An exposed methionine, with an aspartate next to it on the chain, gives this site its character: a greasy patch edged by charge. The target is a CBS domain-containing protein from Pyrodictium, and the binder is a minibinder of 92 residues. Every structure and outcome below is a model's prediction, and experiments could show different binding.

Target sequence: MSCVECIDSYVAGDIMTSSLVTVKPSDSIRVAAKRMSEKNVGSVLVVDNHGNLVGILTERDLVRIVAEGVDPDTPVEKVMTRKLVTAEPGESLVGILCKMLRHNIRHVPVVMDRKPVGIISMRDLVRIEAAEQQLCVPG
Starting binder sequence: GIELDFRVTRKADSEPPNSFFSSVTVRYNGRTVPAFVAVFFDEEEDRTEVYVWLKESNRKIKIEDEEDIDVEEDEDGNITVDVSYYGDEDDQ

A model of the two together, with the target as the first chain:
């Protein structure tokens, strides 16, 4: 049995944060880590010169990067996740939760025509569940 | 056709500098409807791209023609983007 349907009618555009923390592909891992720390976020989006989302780098990735001994001055494009799991603004919250669980990820960027317009984190989902008591769990 | 008319403002010194987003109501085919608007400024190609998500219909519209987009910066650094768009109806 896949994800259990939830009555919750929220969609990505209702709950996403649009205060995006980004880096360019040529920025170093060090710069990315600094921005995560300064902005108190668990991920940064990698956005090219045309505004297209080309990757993501998370705190989980940084742990692996440090363990592997990768030089912090390495450009993020060398280590970023390129196989992006994203959502559209009208995509249901249940669908997004299912993506997070299936792909073992905690952050889902929201895109329009490859432009990042928002991001939803597992923390966001927990906060909505606490306020609404309607967050579904996967079946 | 699709007729879409709205105005959105980016506050001075907002980050990131090359984009901004707004949840607003827009005039869509003579009616006022809720929308999400995303504006991207591409300095290298010297153009502005505007994306509109019409929440109720879940319709997405991309606007990139300079004739449809008027960008103005005031003395305080706020940027106002006025869109007057007329496009072809999507085949459904």
């Amino acid at each position: 049995m896949s994800c259990v349907e939830c009555i919750d009618s929220y969609v990505a555009g209702d709950i996403m944060t649009s205060s995006l923390v980004t880096v360019k592909p040529s920025d170093s891992i060090r710069v990315a880590a600094k921005r995560m720390s300064e902005k108190n976020v668990g991920s940064v989006l990698v956005v090219d010169n045309h505004g297209n989302l080309v990757g993501i780098l998370t705190e989980r990735d940084l742990v692996r990067i440090v363990a592997e001994g990768v030089d912090p001055d390495t450009p993020v494009e060398k280590v970023m996740t390129r196989k992006l799991v994203t959502a559209e603004p009208g995509e249901s919250l249940v669908g997004i939760l299912c993506k997070m669980l299936r792909h073992n990820i905690r952050h889902v960027p929201v895109v329009m025509d490859r432009k990042p317009v928002g991001i939803i984190s597992m923390r966001d989902l927990v906060r909505i569940e606490a306020a609404e008591q309607q967050l579904c769990v996967p079946g | 056709g699709i007729e879409l008319d709205f105005r959105v403002t980016r506050k001075a010194d907002s980050e990131p500098p090359n984009s901004f987003f707004s949840s607003v109501t827009v005039r869509y085919n003579g009616r006022t409807v809720p929308a999400f608007v995303a504006v991207f400024f591409d300095e290298e190609e010297d153009r502005t791209e505007v994306y509109v998500w019409l929440k109720e219909s879940n319709r997405k519209i991309k606007i990139e023609d300079e004739e449809d987009i008027d960008v103005e910066e005031d003395e305080d650094g706020n940027i106002t983007v006025d869109v007057s768009y007329y496009g072809d109806e999507d085949d459904q």

That methionine is the target's Met112. Around it lie the target's Val11, Met16, Leu20 and Val117, which are hydrophobic, and Lys115, Asp113 and Glu88, which are charged. A loop carrying the target's Asn49 and His50 borders the site. In the starting model, binder Phe21, Phe36 and Phe40 cover the Val117 side, binder Tyr51 and Trp53 cover Met112, and binder Glu49, Lys60 and Lys62 form salt bridges with target Lys115, Glu88 and Asp113.

The first trial combines Val52Tyr and Trp53Ser on a central binder strand. Predicted affinity falls, and the parent sequence stays. Trp53 rests against target Val11, Gly13, Pro89, Gly90 and Met112; Ser53 only grazes Met112, as does residue 52 before and after. The binder also shifts in the model. Serine is probably too small and polar to fill the space the tryptophan leaves.

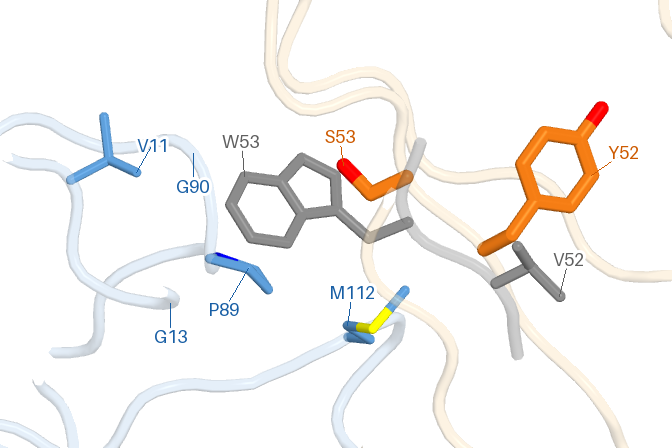
Close-up of Trp53Ser and Val52Tyr, with the old side chains gray, the new ones orange and target residues Val11, Gly13, Pro89, Gly90 and Met112 blue. The close-ups each come from a single predicted structure, whose polar contacts are dashed; some don't hold up in repeat predictions, and the text doesn't count them.

The second trial pairs Arg31Glu with Phe40His, both on the third strand. The double mutant is predicted to bind much more weakly, so it is dropped. In the parent sequence Arg31 has no lasting contact, while Phe40 lies against target Lys115 and Val117. The model no longer places the binder reliably, so no new contacts can be read. Histidine's greater polarity may suit Val117 poorly, but the two substitutions are not separated.

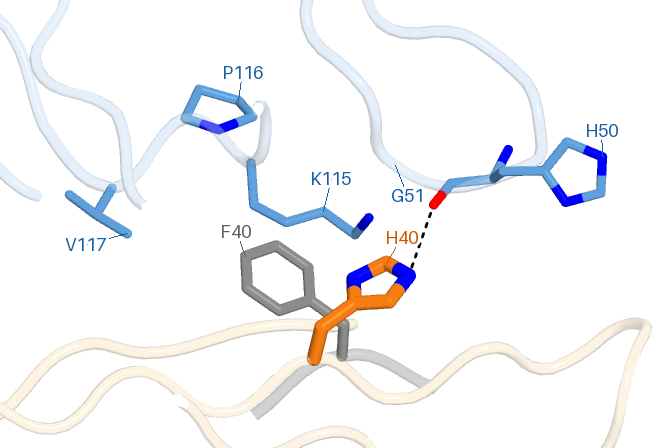
Close-up of Phe40His near target residues His50, Gly51, Lys115, Pro116 and Val117.

The third trial changes two neighboring loop residues, Glu44Asp and Glu45Lys. It underperforms the parent sequence in silico and is not kept. Glu44 had hydrogen-bonded to target Asn49, and Glu45 had leaned on target His50; both contacts vanish. Binder Tyr51 gains a hydrogen bond to target Asp113, which does not compensate. Aspartate's shorter side chain may fail to reach Asn49.

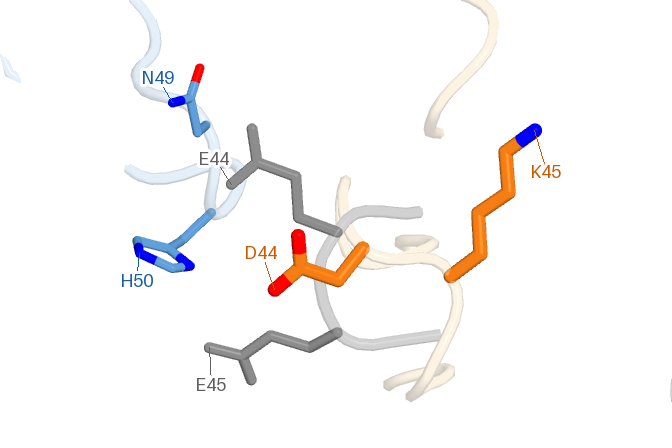
Close-up of Glu44Asp and Glu45Lys beside target residues Asn49 and His50.

The fourth trial joins Ser22Pro, Phe36His and Asp82Thr. Predicted affinity falls sharply, and the parent sequence is unchanged. Residues 22 and 82 touch nothing on the target in either version. Phe36 sits on target Met16 and Val117, whereas His36 keeps only Met16. A more polar ring is plausibly a poorer match for this hydrophobic spot, though the companions may contribute.

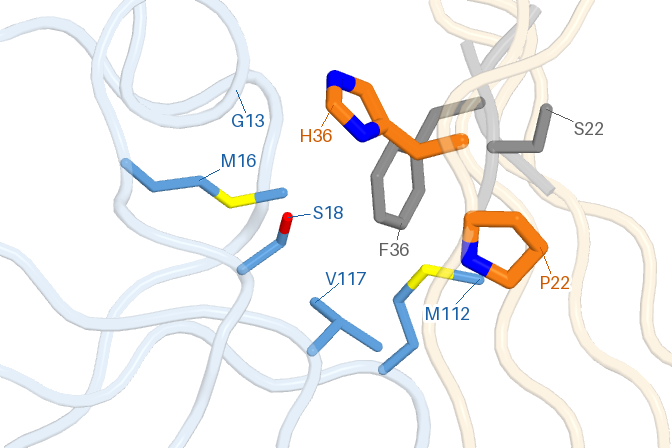
Close-up of Phe36His and Ser22Pro, with target residues Gly13, Met16, Ser18, Met112 and Val117.

The fifth trial places Glu15Tyr and Pro16Asn in a binder loop. This version is predicted to bind more tightly and becomes the parent sequence. Neither original residue makes a steady contact. Tyr15 now lies along target Lys39, and Asn16 just reaches target Thr22. Removing a negative charge and adding a broad aromatic side chain probably gives this loop a surface to use, but the pair's shares cannot be divided.

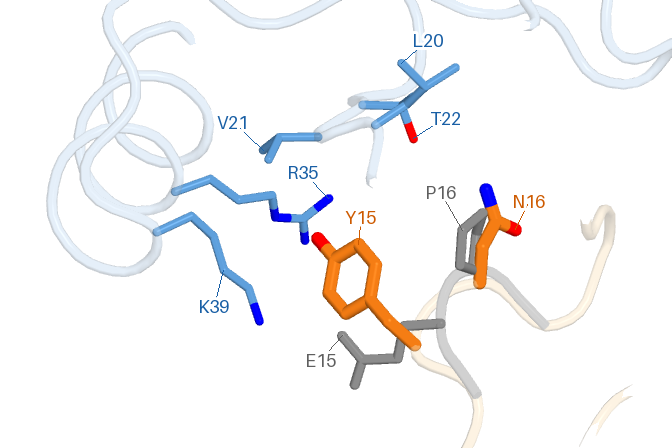
Close-up of Glu15Tyr and Pro16Asn near target residues Leu20, Val21, Thr22, Arg35 and Lys39.

The sixth trial substitutes Glu49Ile and Tyr51Ile on the fourth strand. It is predicted to bind more weakly, and the parent sequence remains. Glu49 forms a salt bridge with target Lys115, which the uncharged Ile49 can only brush. Ile51 keeps target Met112 and Asp113 but loses Lys115. The binder shifts, bringing Tyr15 against target Ser19 and Leu20 while Phe36 leaves Met16 and Val117. The lost charge pairing is a likely part of the cost.

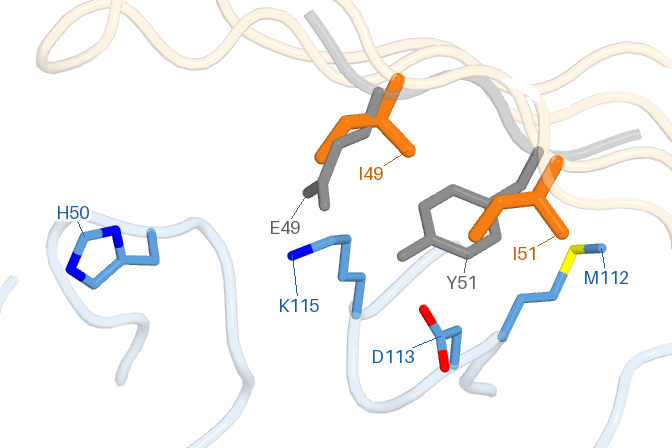
Close-up of Tyr51Ile and Glu49Ile around target residues His50, Met112, Asp113 and Lys115.

The seventh trial combines Glu45Leu, Tyr51Ile and Lys60Gln. Predicted affinity falls, so nothing carries forward. Leu45 still covers target His50. Gln60 exchanges the salt bridge with target Glu88 for a hydrogen bond and stays on Met112. Ile51, however, retains only Met112, giving up Asp113 and Lys115. The smaller, non-aromatic side chain may simply cover less of the target.

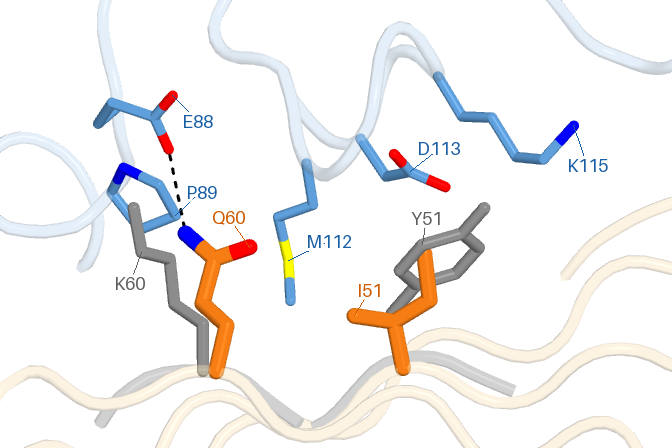
Close-up of Tyr51Ile and Lys60Gln with target residues Glu88, Pro89, Met112, Asp113 and Lys115.

The eighth trial repeats Glu45Leu and Tyr51Ile but leaves Lys60 in place. It falls far below the parent sequence in predicted affinity and is rejected. The model gives no dependable placement, so the new contacts are unknown. Since the previous trial differs only by Lys60Gln and loses less ground, glutamine appears to help in this setting; the contacts do not show why.

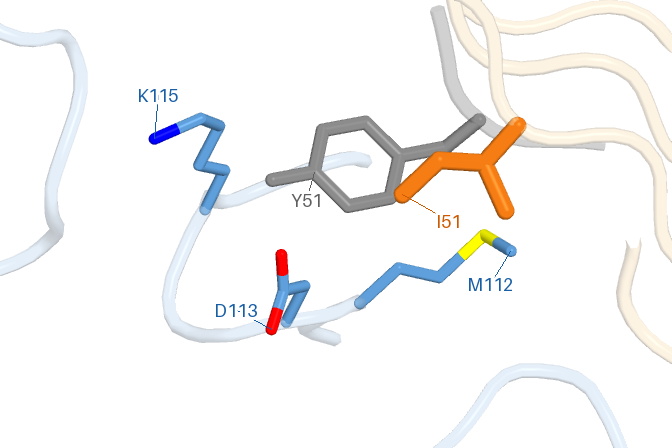
Close-up of Tyr51Ile beside target residues Met112, Asp113 and Lys115.

The ninth trial brings together Ser23Asn, Glu45Leu and Lys60Gln, with Tyr51 intact. It outperforms the parent sequence in silico and replaces it. Residue 23 stays clear of the target. Leu45 holds the same place on target His50, and Gln60 keeps Met112 while hydrogen-bonding to Glu88. Tyr15 loses its contact with Lys39, so the gain is not a matter of more contacts. An uncharged pair at 45 and 60 may suit these spots well, but the three substitutions are untested singly.

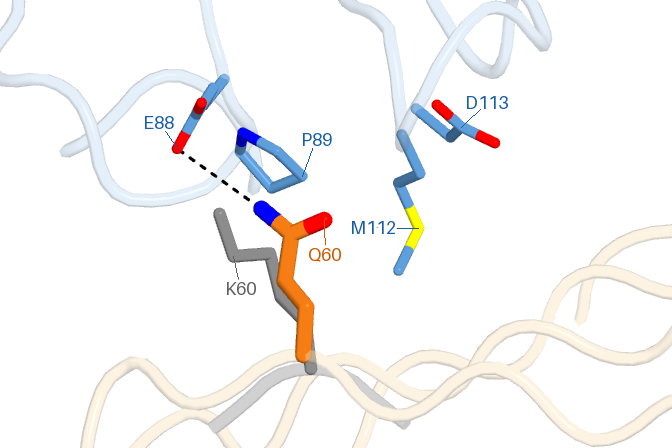
Close-up of Lys60Gln near target residues Glu88, Pro89, Met112 and Asp113.

The tenth trial tests Arg7Glu with Tyr51Ile. Predicted affinity is essentially unchanged, and the parent sequence is retained. Residue 7 meets no target residue in either form. Ile51 again keeps Met112 and loses Asp113 and Lys115. Elsewhere Tyr15 reaches target Val21 and forms backbone hydrogen bonds with Thr22, while Leu45 comes off His50. These gains may offset the losses.

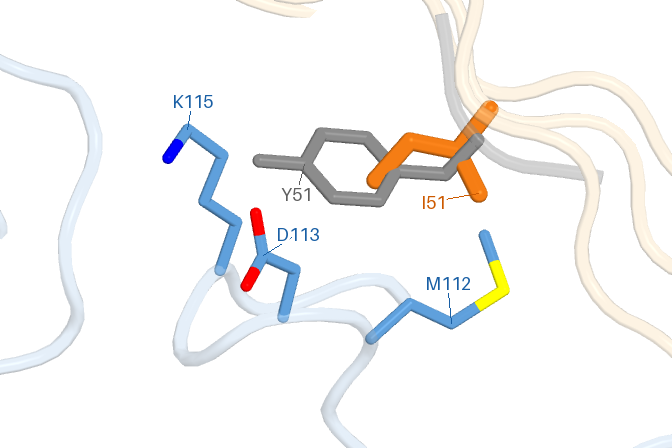
Close-up of Tyr51Ile with target residues Met112, Asp113 and Lys115.

The eleventh trial makes Phe21Pro and Phe36His together. The result is predicted to bind far more weakly and is discarded. Phe21 covers target Ser18, Leu20 and Val117; Pro21 has no steady contact. His36 keeps Met16 but loses Met112 and Val117. Neighboring Phe20 moves onto Ser18 and Val117 as the binder shifts, without rescuing the design. Losing two large hydrophobic side chains at once is the likeliest reason.

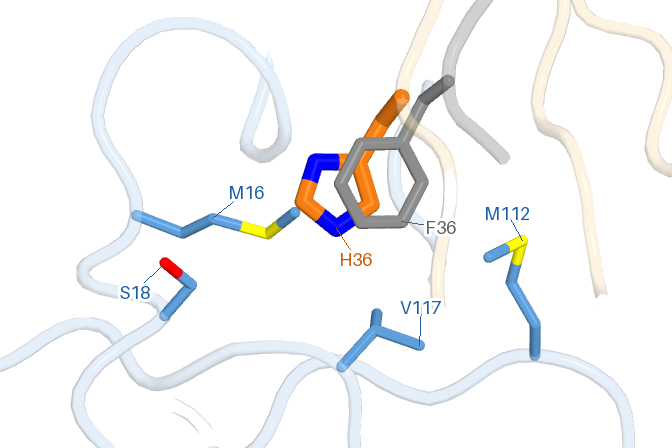
Close-up of Phe36His around target residues Met16, Ser18, Met112 and Val117.

The twelfth trial introduces Arg47Lys and Glu67Pro. Predicted affinity rises, and this design becomes the parent sequence. Neither position touches the target before or after, so direct contacts do not explain the gain. In the new model Tyr15 lies on target Val21 and makes backbone hydrogen bonds with Thr22, while Lys62 loses its salt bridge with Asp113.

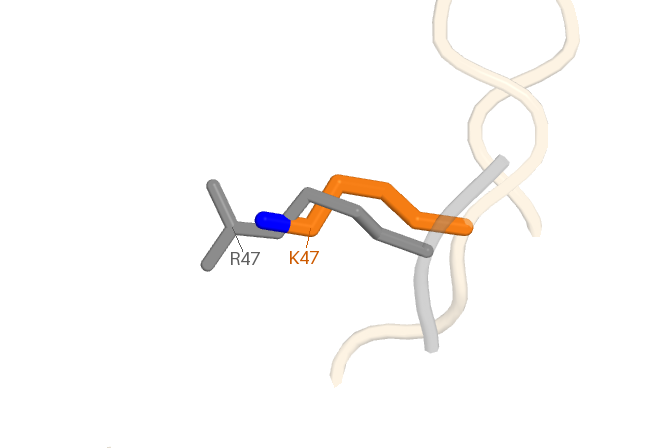
Close-up of Arg47Lys, with no target residue close enough to be drawn.

The thirteenth trial groups Val8Met, Tyr15Gly and Phe36Trp. It ranks far below the parent sequence in predicted binding, which therefore stands. Residue 8 has no target contact. Tyr15 had covered target Val21, Arg35 and Lys39 and hydrogen-bonded to Glu38 and Thr22; Gly15 merely skims Ser19 and Leu20. Trp36 leaves Met16, Met112 and Val117 for Val11, Gly13, Asp14 and Pro89, adding a hydrogen bond to Gly13's backbone. Glycine's missing side chain and tryptophan's greater bulk may both hurt.

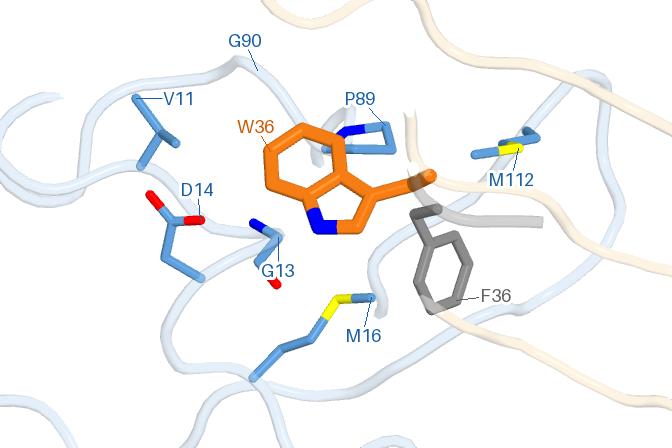
Close-up of Phe36Trp with target residues Val11, Gly13, Asp14, Met16, Pro89, Gly90 and Met112.

The fourteenth trial assembles Phe40Tyr, Glu44Arg and Leu45Tyr. Predicted affinity drops steeply, and the parent sequence is kept. Tyr40 stays on target Lys115 and Pro116 and hydrogen-bonds to Pro116's backbone, but leaves Val117. Arg44 and Tyr45 lose the contacts that Glu44 and Leu45 made with Asn49 and His50. The single added hydrogen bond probably cannot repay that loss.

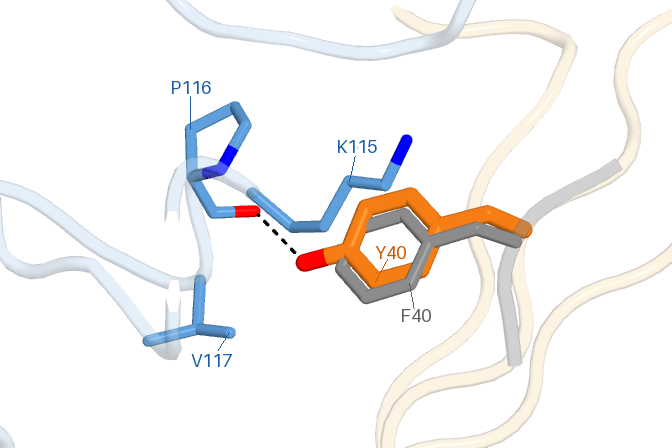
Close-up of Phe40Tyr beside target residues Lys115, Pro116 and Val117.

The fifteenth trial sets Phe21Leu alongside Ala38Gln. The design is predicted to bind more weakly and is not adopted. Leu21 still covers target Ser18, Leu20 and Val117. Gln38 goes from grazing Val117 to lying on Lys115 and Val117, with a hydrogen bond to Pro116's backbone. Phe40, however, leaves Pro116 and Val117 for His50. The larger residue 38 may crowd Phe40 out, though the contacts settle little.

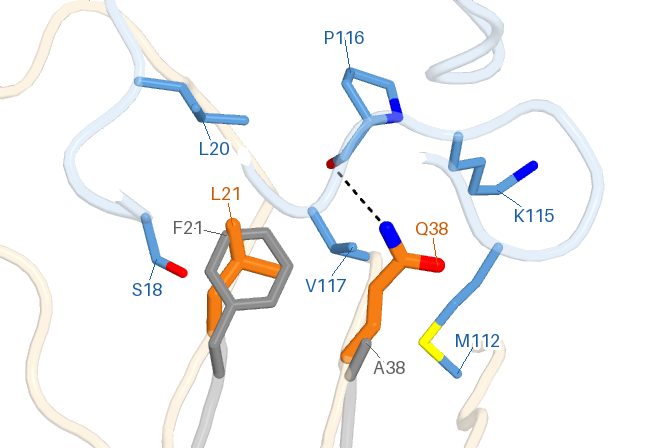
Close-up of Phe21Leu and Ala38Gln near target residues Ser18, Leu20, Met112, Lys115, Pro116 and Val117.

The sixteenth trial unites Tyr15Phe, Ala38Asn and Gln60Leu. It greatly underperforms the parent sequence in silico, which stays in place. Phe15 still lies on target Val21, Arg35 and Lys39 but loses the hydrogen bond to Glu38 and one of two backbone links to Thr22. Asn38 touches Val117 more firmly, and Leu60 keeps Met112 but not the hydrogen bond to Glu88. Lost polar contacts at 15 and 60 are a reasonable explanation, with no way to apportion them.

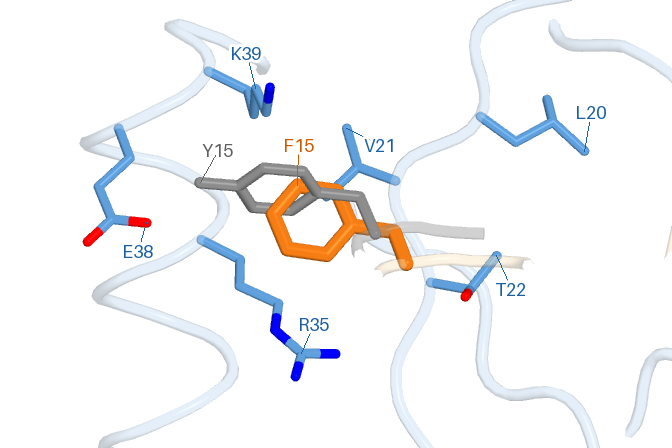
Close-up of Tyr15Phe with target residues Leu20, Val21, Thr22, Arg35, Glu38 and Lys39.

The overall best is thus the parent sequence set by the twelfth trial, with Tyr15, Asn16, Asn23, Leu45, Lys47, Gln60 and Pro67. Its predicted affinity is far above that of the starting design, and its modelled interface is confident.

Final binder sequence: GIELDFRVTRKADSYNPNSFFSNVTVRYNGRTVPAFVAVFFDEELDKTEVYVWLKESNRQIKIEDEPDIDVEEDEDGNITVDVSYYGDEDDQ

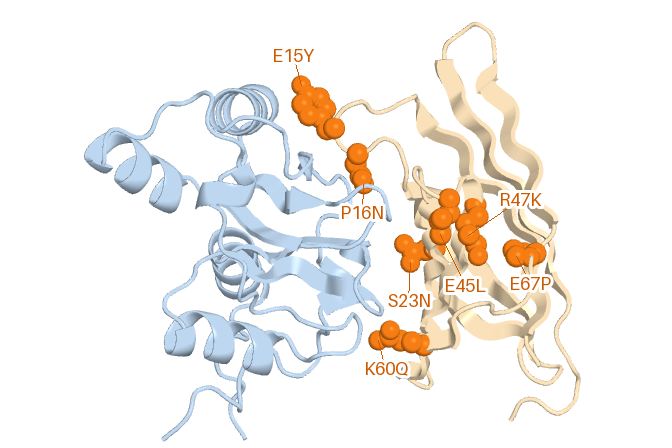
The whole final complex, with the target pale blue, the binder pale orange and the side chains that differ from the start shown as orange spheres.

For this target, the predictions favor a binder with a firm hydrophobic core and polar contacts at its edges. Binder positions 21, 36 and 40 carry the patch around target Met16, Leu20 and Val117, and phenylalanine is the best choice tried at each. Histidine at 36 or 40, tryptophan at 36, tyrosine at 40 and proline at 21 all appear in designs that fall far behind, though always with companions. Position 53 favors a large aromatic such as tryptophan over serine. Tyrosine is the safer choice at 51, since isoleucine gives up target Lys115 each time its contacts can be read, yet one such design holds level.

At the edges, tyrosine at 15 offers both an aromatic surface and a hydrogen bond to target Glu38. Glutamate at 49 answers Lys115, and glutamate at 44 reaches Asn49. Leucine at 45 suits His50, where lysine and tyrosine lose contact. Glutamine at 60 serves both Met112 and Glu88, while leucine serves only the first. Position 38 is best left as small alanine for now: larger polar residues there gain contacts, but appear only in designs predicted to be weaker. Above all, the predictions caution against trading hydrophobic cover for a lone hydrogen bond, and against judging a substitution by its contact gains alone.